# Tuning a nanobody against a YlxR domain protein

The starting design is a 118-residue nanobody set against a mostly helical face of a YlxR domain-containing protein from an unclassified Chloroflexota bacterium. All structures and outcomes here are computed predictions, not measurements, and real binding may differ.

Target: MKHIPQRTCIACREVKPKRQLIRVVYSSATRIAEVDRSGRKPGRGAYLCSASSCWGKRLSKNRLEHVLRGRIGNENWADIVRSGAELTANVEERSLEVGDLE

Starting binder: EVQLQASGGGLVQPGGSLRLSCAASGILSNMFLASWYRQAPGKQREVVATIIFEGNTNYQDSVEGRFTISRDMAKNTVYLQMNSLKPEDTAVYFCNAFSPRKKGGDYWGQGTQVTVSS

Predicted starting complex, target first:
Amino acid sequence: MKHIPQRTCIACREVKPKRQLIRVVYSSATRIAEVDRSGRKPGRGAYLCSASSCWGKRLSKNRLEHVLRGRIGNENWADIVRSGAELTANVEERSLEVGDLE
Amino acid sequence: EVQLQASGGGLVQPGGSLRLSCAASGILSNMFLASWYRQAPGKQREVVATIIFEGNTNYQDSVEGRFTISRDMAKNTVYLQMNSLKPEDTAVYFCNAFSPRKKGGDYWGQGTQVTVSS
Repeated sequence: MKHIPQRTCIACREVKPKRQLIRVVYSSATRIAEVDRSGRKPGRGAYLCSASSCWGKRLSKNRLEHVLRGRIGNENWADIVRSGAELTANVEERSLEVGDLE
Repeated sequence: EVQLQASGGGLVQPGGSLRLSCAASGILSNMFLASWYRQAPGKQREVVATIIFEGNTNYQDSVEGRFTISRDMAKNTVYLQMNSLKPEDTAVYFCNAFSPRKKGGDYWGQGTQVTVSS
């Protein structure tokens, strides 16, 4: 039986295949968290759906800090939120283009 | 085209209050993230407060409890209520709005000077 790694989205708490989630990684050496598009950056990771609600209303800075075991500065937080919002918007636009244009 | 207009700065004594406003004059159908930044002379610009949609707020430690960010979605306006002002709050304050859509991006307002002096 093939193992499919799964993770829980920290925002909505749903369990999904790891490949369907966006990883945020934290480096204790630099004290910087960032979206990890490769999934291979070293550090502790947190996972979120590619849904805009999970990067907006449902996302808590305190929850992200707890999962990552690190404090996130306010500029770093703003950068993370921007990155997630861009990624989720691109996914939503692509789905709409396929459905609408075809 | 989206244009941001910041207002409400001025000269105030320590302990005083000011309310900054930042209105969008164009069509911005979904301001996802709005922020207030400030820059004091000789210092790097820093984020003071952020708001996601209508109520997920975060503040710089030095202003938490004294400043409140809010927005009126119907008016496309972001506010910063600044209470218990201190001389170290003296800076030019900038508003920022971010929309993640294809036609969105980062939008900045003109700065408004806040001076706290006795």

Numbering runs sequentially along each chain, with no antibody scheme. The binder's CDR1 and CDR2 cover the target's W55–K61 stretch and the nearby helix around W77 and V81, while framework V47 meets the target's N74 and E75. CDR3 follows that helix from R82 to E93. Each variant is built on the running best and compared with it, and swaps always name binder residues.

## F98E

F98, in CDR3, packs against the target's R82 and E86. In our computational screen, glutamate here is predicted to weaken binding sharply. No reliable pose emerges. Glutamate could pair with arginine, but it probably cannot replace the ring's broad surface, and it brings negative charge near E86.

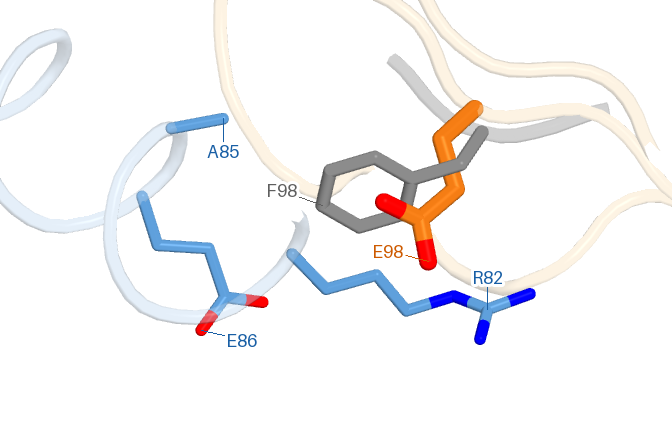
F98E on the earlier pose, with the old side chain gray, the new one orange and the target's R82, A85 and E86 blue. The close-ups each come from a single predicted structure, whose polar contacts are dashed; the text follows the consensus of the predictions, so the two can differ.

## N58V

N58, in CDR2, rests on the target's K61 and W77. Predicted binding moves downward with valine. V58 touches the target's W77 and N74 but leaves K61, and the binder's V47 loses its backbone hydrogen bond to the target's E75. A nonpolar side chain seems a poor partner for the lysine.

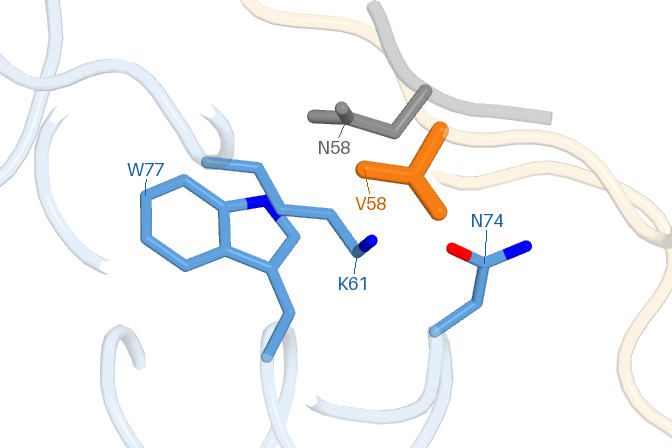
N58V beside the target's K61, N74 and W77.

## F32A and N58V

This variant combines valine at 58 with a swap of CDR1's F32, which lies across the target's W55, G56, V81 and A85. The pair renders the binder less potent in the prediction. A32 only grazes A85, and V58 holds just W77. Since N58V alone is already unfavorable, alanine's share is unclear.

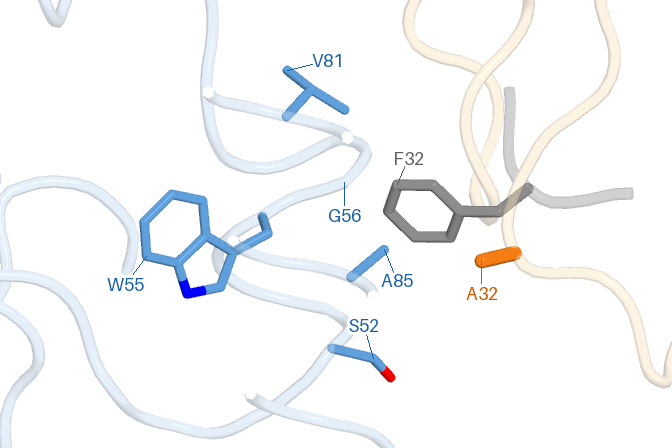
F32A beside the target's W55, G56, V81 and A85.

## K102E

K102, in CDR3, packs on the target's E93 and hydrogen-bonds to it through the backbone. Reversing the charge is predicted to leave binding about unchanged, and the starting design stays the running best. E102 finds no lasting partner, while the binder's Y37 gains a hydrogen bond to the target's R82. Either the lysine contributes little or the changes offset each other.

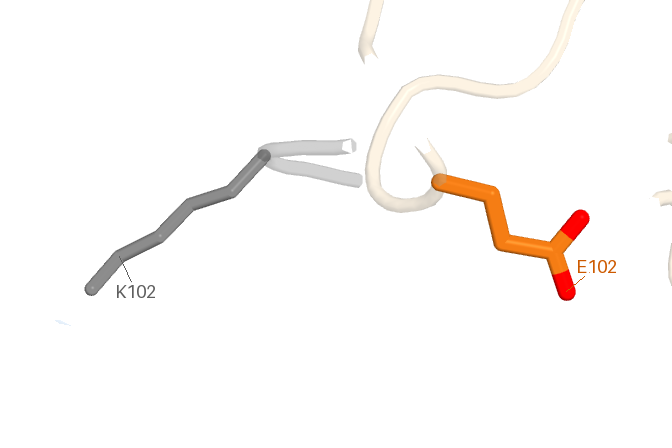
K102E with the old binder laid onto the new pose and no target residue near enough to draw.

## D106Q

D106, in CDR3, forms a salt bridge with the target's R82. With glutamine, predicted binding moves upward, and this variant becomes the running best. Q106 packs against R82 instead, and hydrogen bonds from the binder's V47 and N96 disappear. The contacts do not readily explain the gain, though a neutral amide may be easier to bury than a charge.

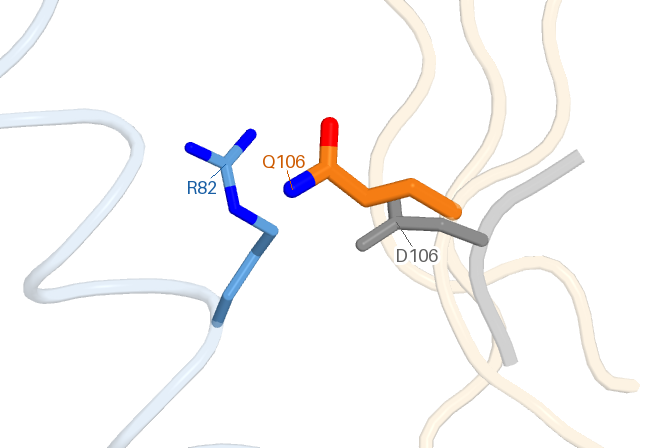
D106Q beside the target's R82.

## F32L and N56W

F32 now rests on the target's W55, V81 and A85, while CDR2's N56 hydrogen-bonds to the backbone of the target's G56 and L59. Together these swaps are expected to make the binder far less potent. No dependable pose is found. Tryptophan may be too bulky to reproduce those hydrogen bonds, but neither swap is isolated.

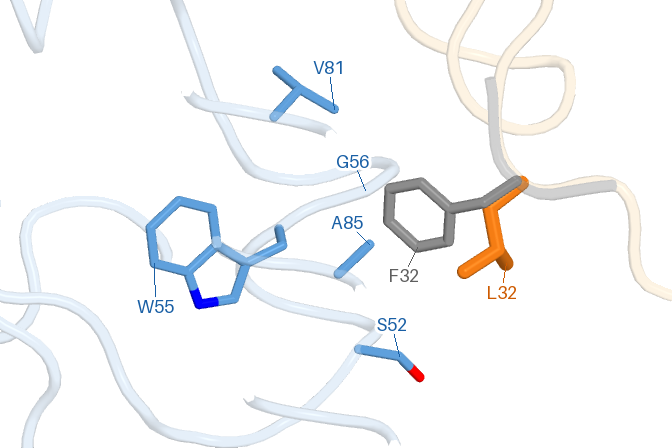
F32L on the earlier pose, beside the target's W55, G56, V81 and A85.

## N58D

N58 still lies against the target's K61 and W77. Aspartate is predicted to strengthen binding and joins D106Q in the running best. D58 keeps both contacts, adding a salt bridge to K61 and a hydrogen bond to the target's N74. The binder's Y37 also bonds to the target's R82. Aspartate preserves asparagine's shape while complementing the lysine, which would explain why it fares better than valine.

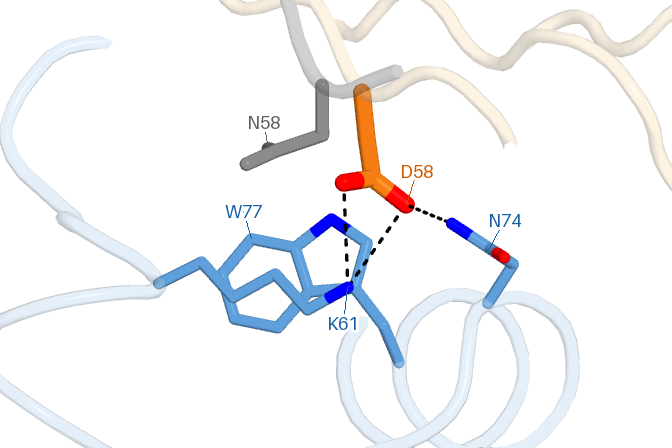
N58D beside the target's K61, N74 and W77.

## F32S and N96Y

At this point F32 packs on the target's W55 and A85, and CDR3's N96 just brushes the target's R82. Predicted binding falls steeply with the pair. The model cannot place the binder with confidence. Serine gives up nonpolar surface and tyrosine may crowd R82, so either could be responsible.

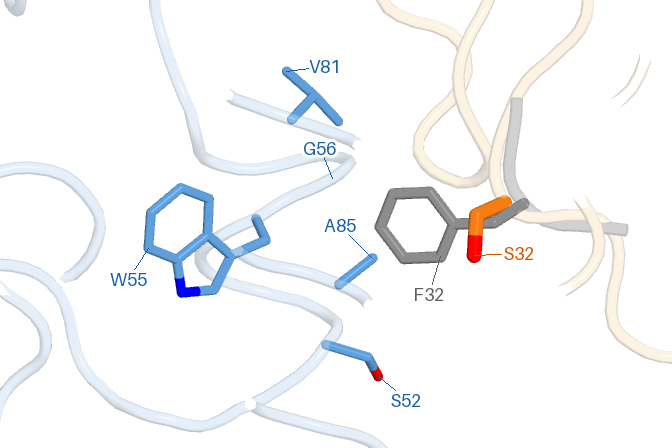
F32S on the earlier pose, beside the target's W55, G56, V81 and A85.

## L33F and R101E

CDR1's L33 packs on the target's V81, and CDR3's R101 skims the target's E93 and D100. These swaps leave the binder much less potent in the model. The pose is uncertain. A ring may not fit the leucine's space, or glutamate may be repelled by its acidic neighbors.

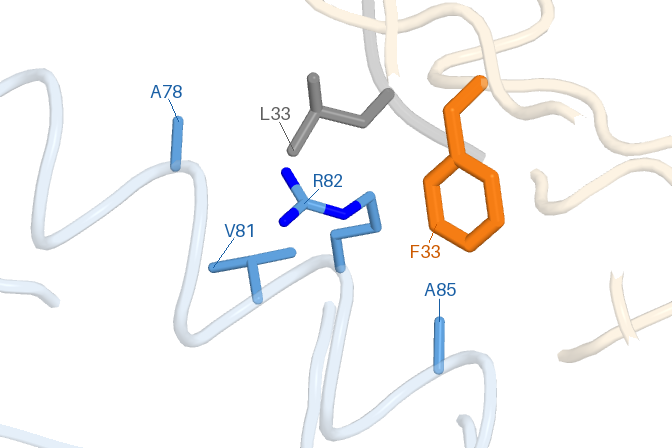
L33F beside the target's A78, V81, R82 and A85.

## F32M and D58S

F32 contacts the target's W55 and A85, while D58 engages the target's K61, N74 and W77. The combination is predicted to weaken binding greatly. M32 retains only A85, and S58 makes just faint contact with its three neighbors. Losing the salt bridge plausibly matters, although methionine may contribute too.

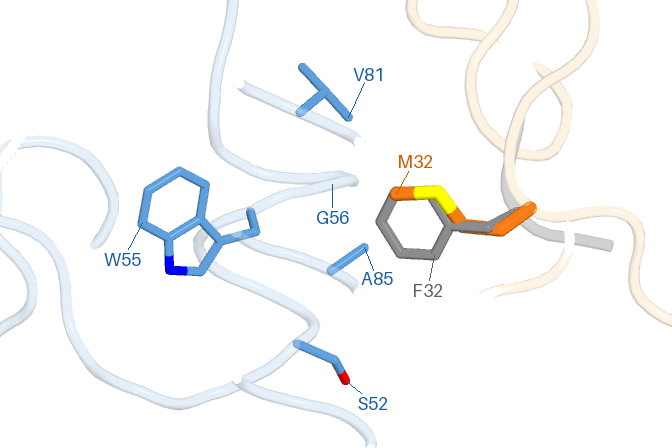
F32M beside the target's W55, G56, V81 and A85.

## I27W and F98L

CDR1's I27 hardly reaches the target's last residue, E102, whereas F98 packs on the target's R82. Predicted binding drops a long way. No convincing pose results. Removing the ring at 98 is the likelier cause, given F98E, but the tryptophan is not tested separately.

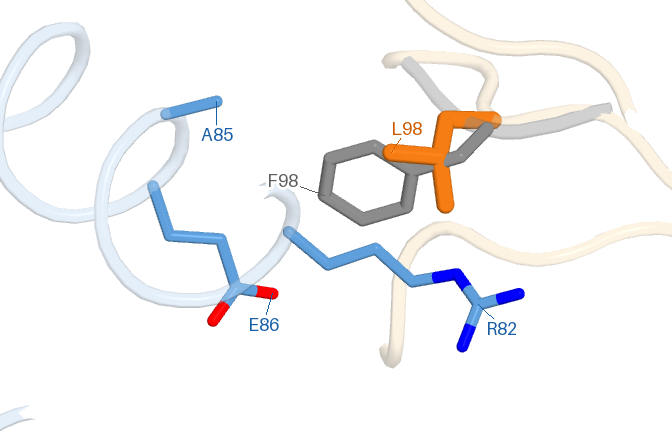
F98L on the earlier pose, beside the target's R82, A85 and E86.

## Q106W

Q106 lies against the target's R82. Tryptophan is expected to render the binder far less potent. The model settles on no trustworthy pose. Although tryptophan often stacks well on arginine, there may be too little room here, with the binder's F98 already on R82.

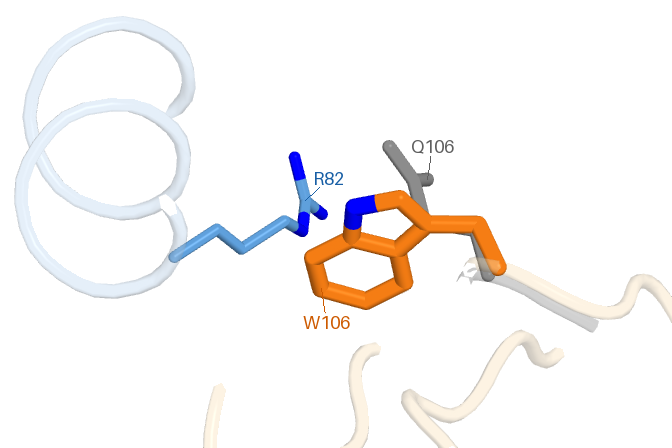
Q106W on the earlier pose, beside the target's R82.

## F98Y

This swap adds a hydroxyl to the ring that packs on the target's R82. It is predicted to weaken binding substantially. Y98 still touches R82, but the binder's F32 loses the target's W55. That hardly explains so large a drop, though it suggests that even a small addition at 98 shifts the fit.

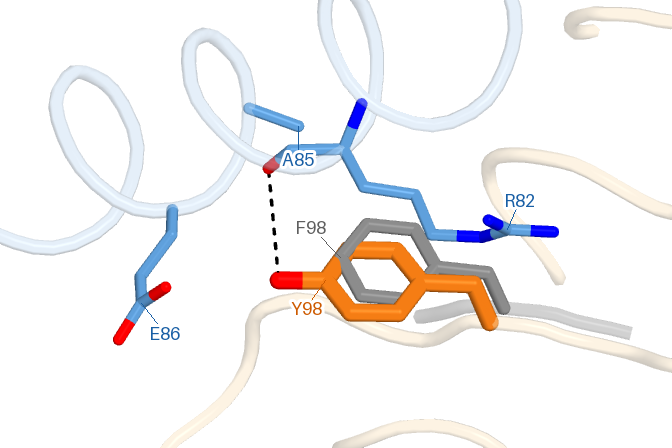
F98Y beside the target's R82, A85 and E86.

## I52V

CDR2's I52 packs on the target's G56 and V81. Predicted binding shows no clear movement with valine, and the running best keeps isoleucine. V52 holds both contacts, though the binder's Y37 loses its bond to the target's R82. The extra carbon appears dispensable.

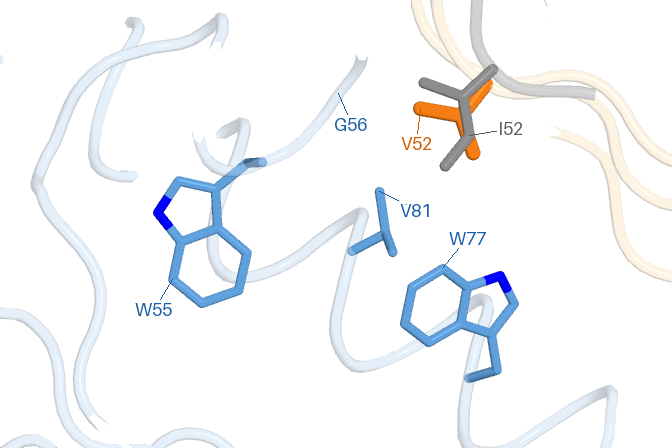
I52V beside the target's W55, G56, W77 and V81.

## F53Y and F98I

CDR2's F53 rests on the target's G56, and F98 on the target's R82. The modelled binder is much less potent with these swaps. Its placement is unreliable. The result matches the other swaps at 98, so it says little about tyrosine at 53.

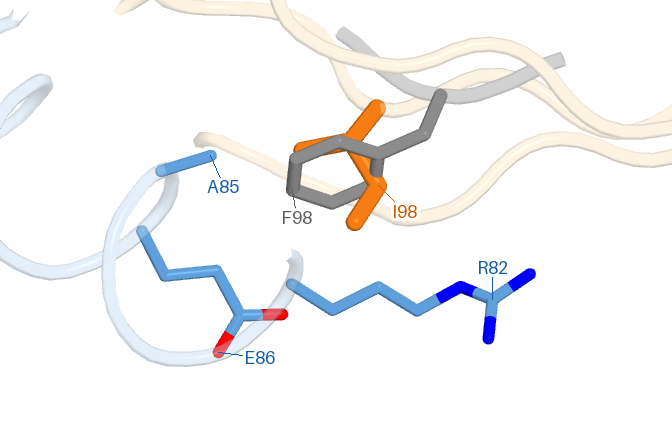
F98I beside the target's R82, A85 and E86.

## F32L and F53E

F32 packs on the target's W55 and A85, and F53 on the target's G56. The pair is predicted to strengthen binding and becomes the running best. L32 lightly touches the target's W55, G56, V81 and A85. E53 keeps G56, packs on the target's K57 and hydrogen-bonds to its backbone, while the binder's I52 and N56 gain the target's W77 and K57, respectively. Glutamate may suit this lysine-bearing loop, but the credit cannot be divided. Leucine is evidently tolerated in this setting, which casts suspicion on N56W in the earlier pairing.

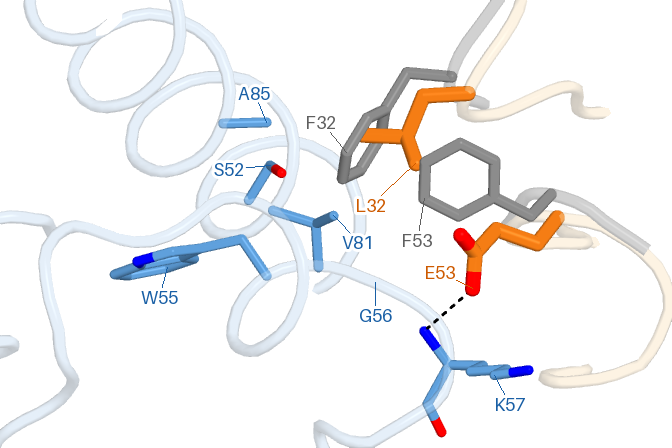
F32L and F53E beside the target's W55, G56, K57, V81 and A85.

## The resulting design

The best design overall carries F32L, F53E, N58D and D106Q. It is predicted to bind far better than the start, with a confidently modelled interface.

Final binder: EVQLQASGGGLVQPGGSLRLSCAASGILSNMLLASWYRQAPGKQREVVATIIEEGNTDYQDSVEGRFTISRDMAKNTVYLQMNSLKPEDTAVYFCNAFSPRKKGGQYWGQGTQVTVSS

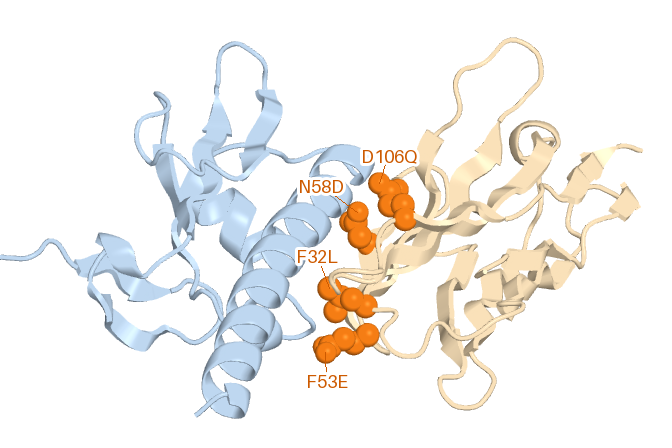
The final complex, with the target pale blue, the binder pale orange and the changed side chains as orange spheres.

## What this target wants

Against the target's R82, the predictions favor phenylalanine at binder position 98 and glutamine at 106. Every variant that replaces F98 fares far worse, even with tyrosine, as does tryptophan at 106.

Along the target's G56–K61 stretch, they favor polar and acidic CDR2 residues: aspartate at 58 for K61, asparagine at 56 for the backbone, and glutamate at 53, which is tested only alongside L32. Avoid valine at 58, and be wary of serine there or tryptophan at 56.

Around the target's V81, the favored design offers medium-sized nonpolar side chains: leucine at binder positions 32 and 33, and isoleucine at 52, where valine does about as well. The binder's K102 reaches the target's E93 and E97 in the final model, but its charge made little predicted difference when tested.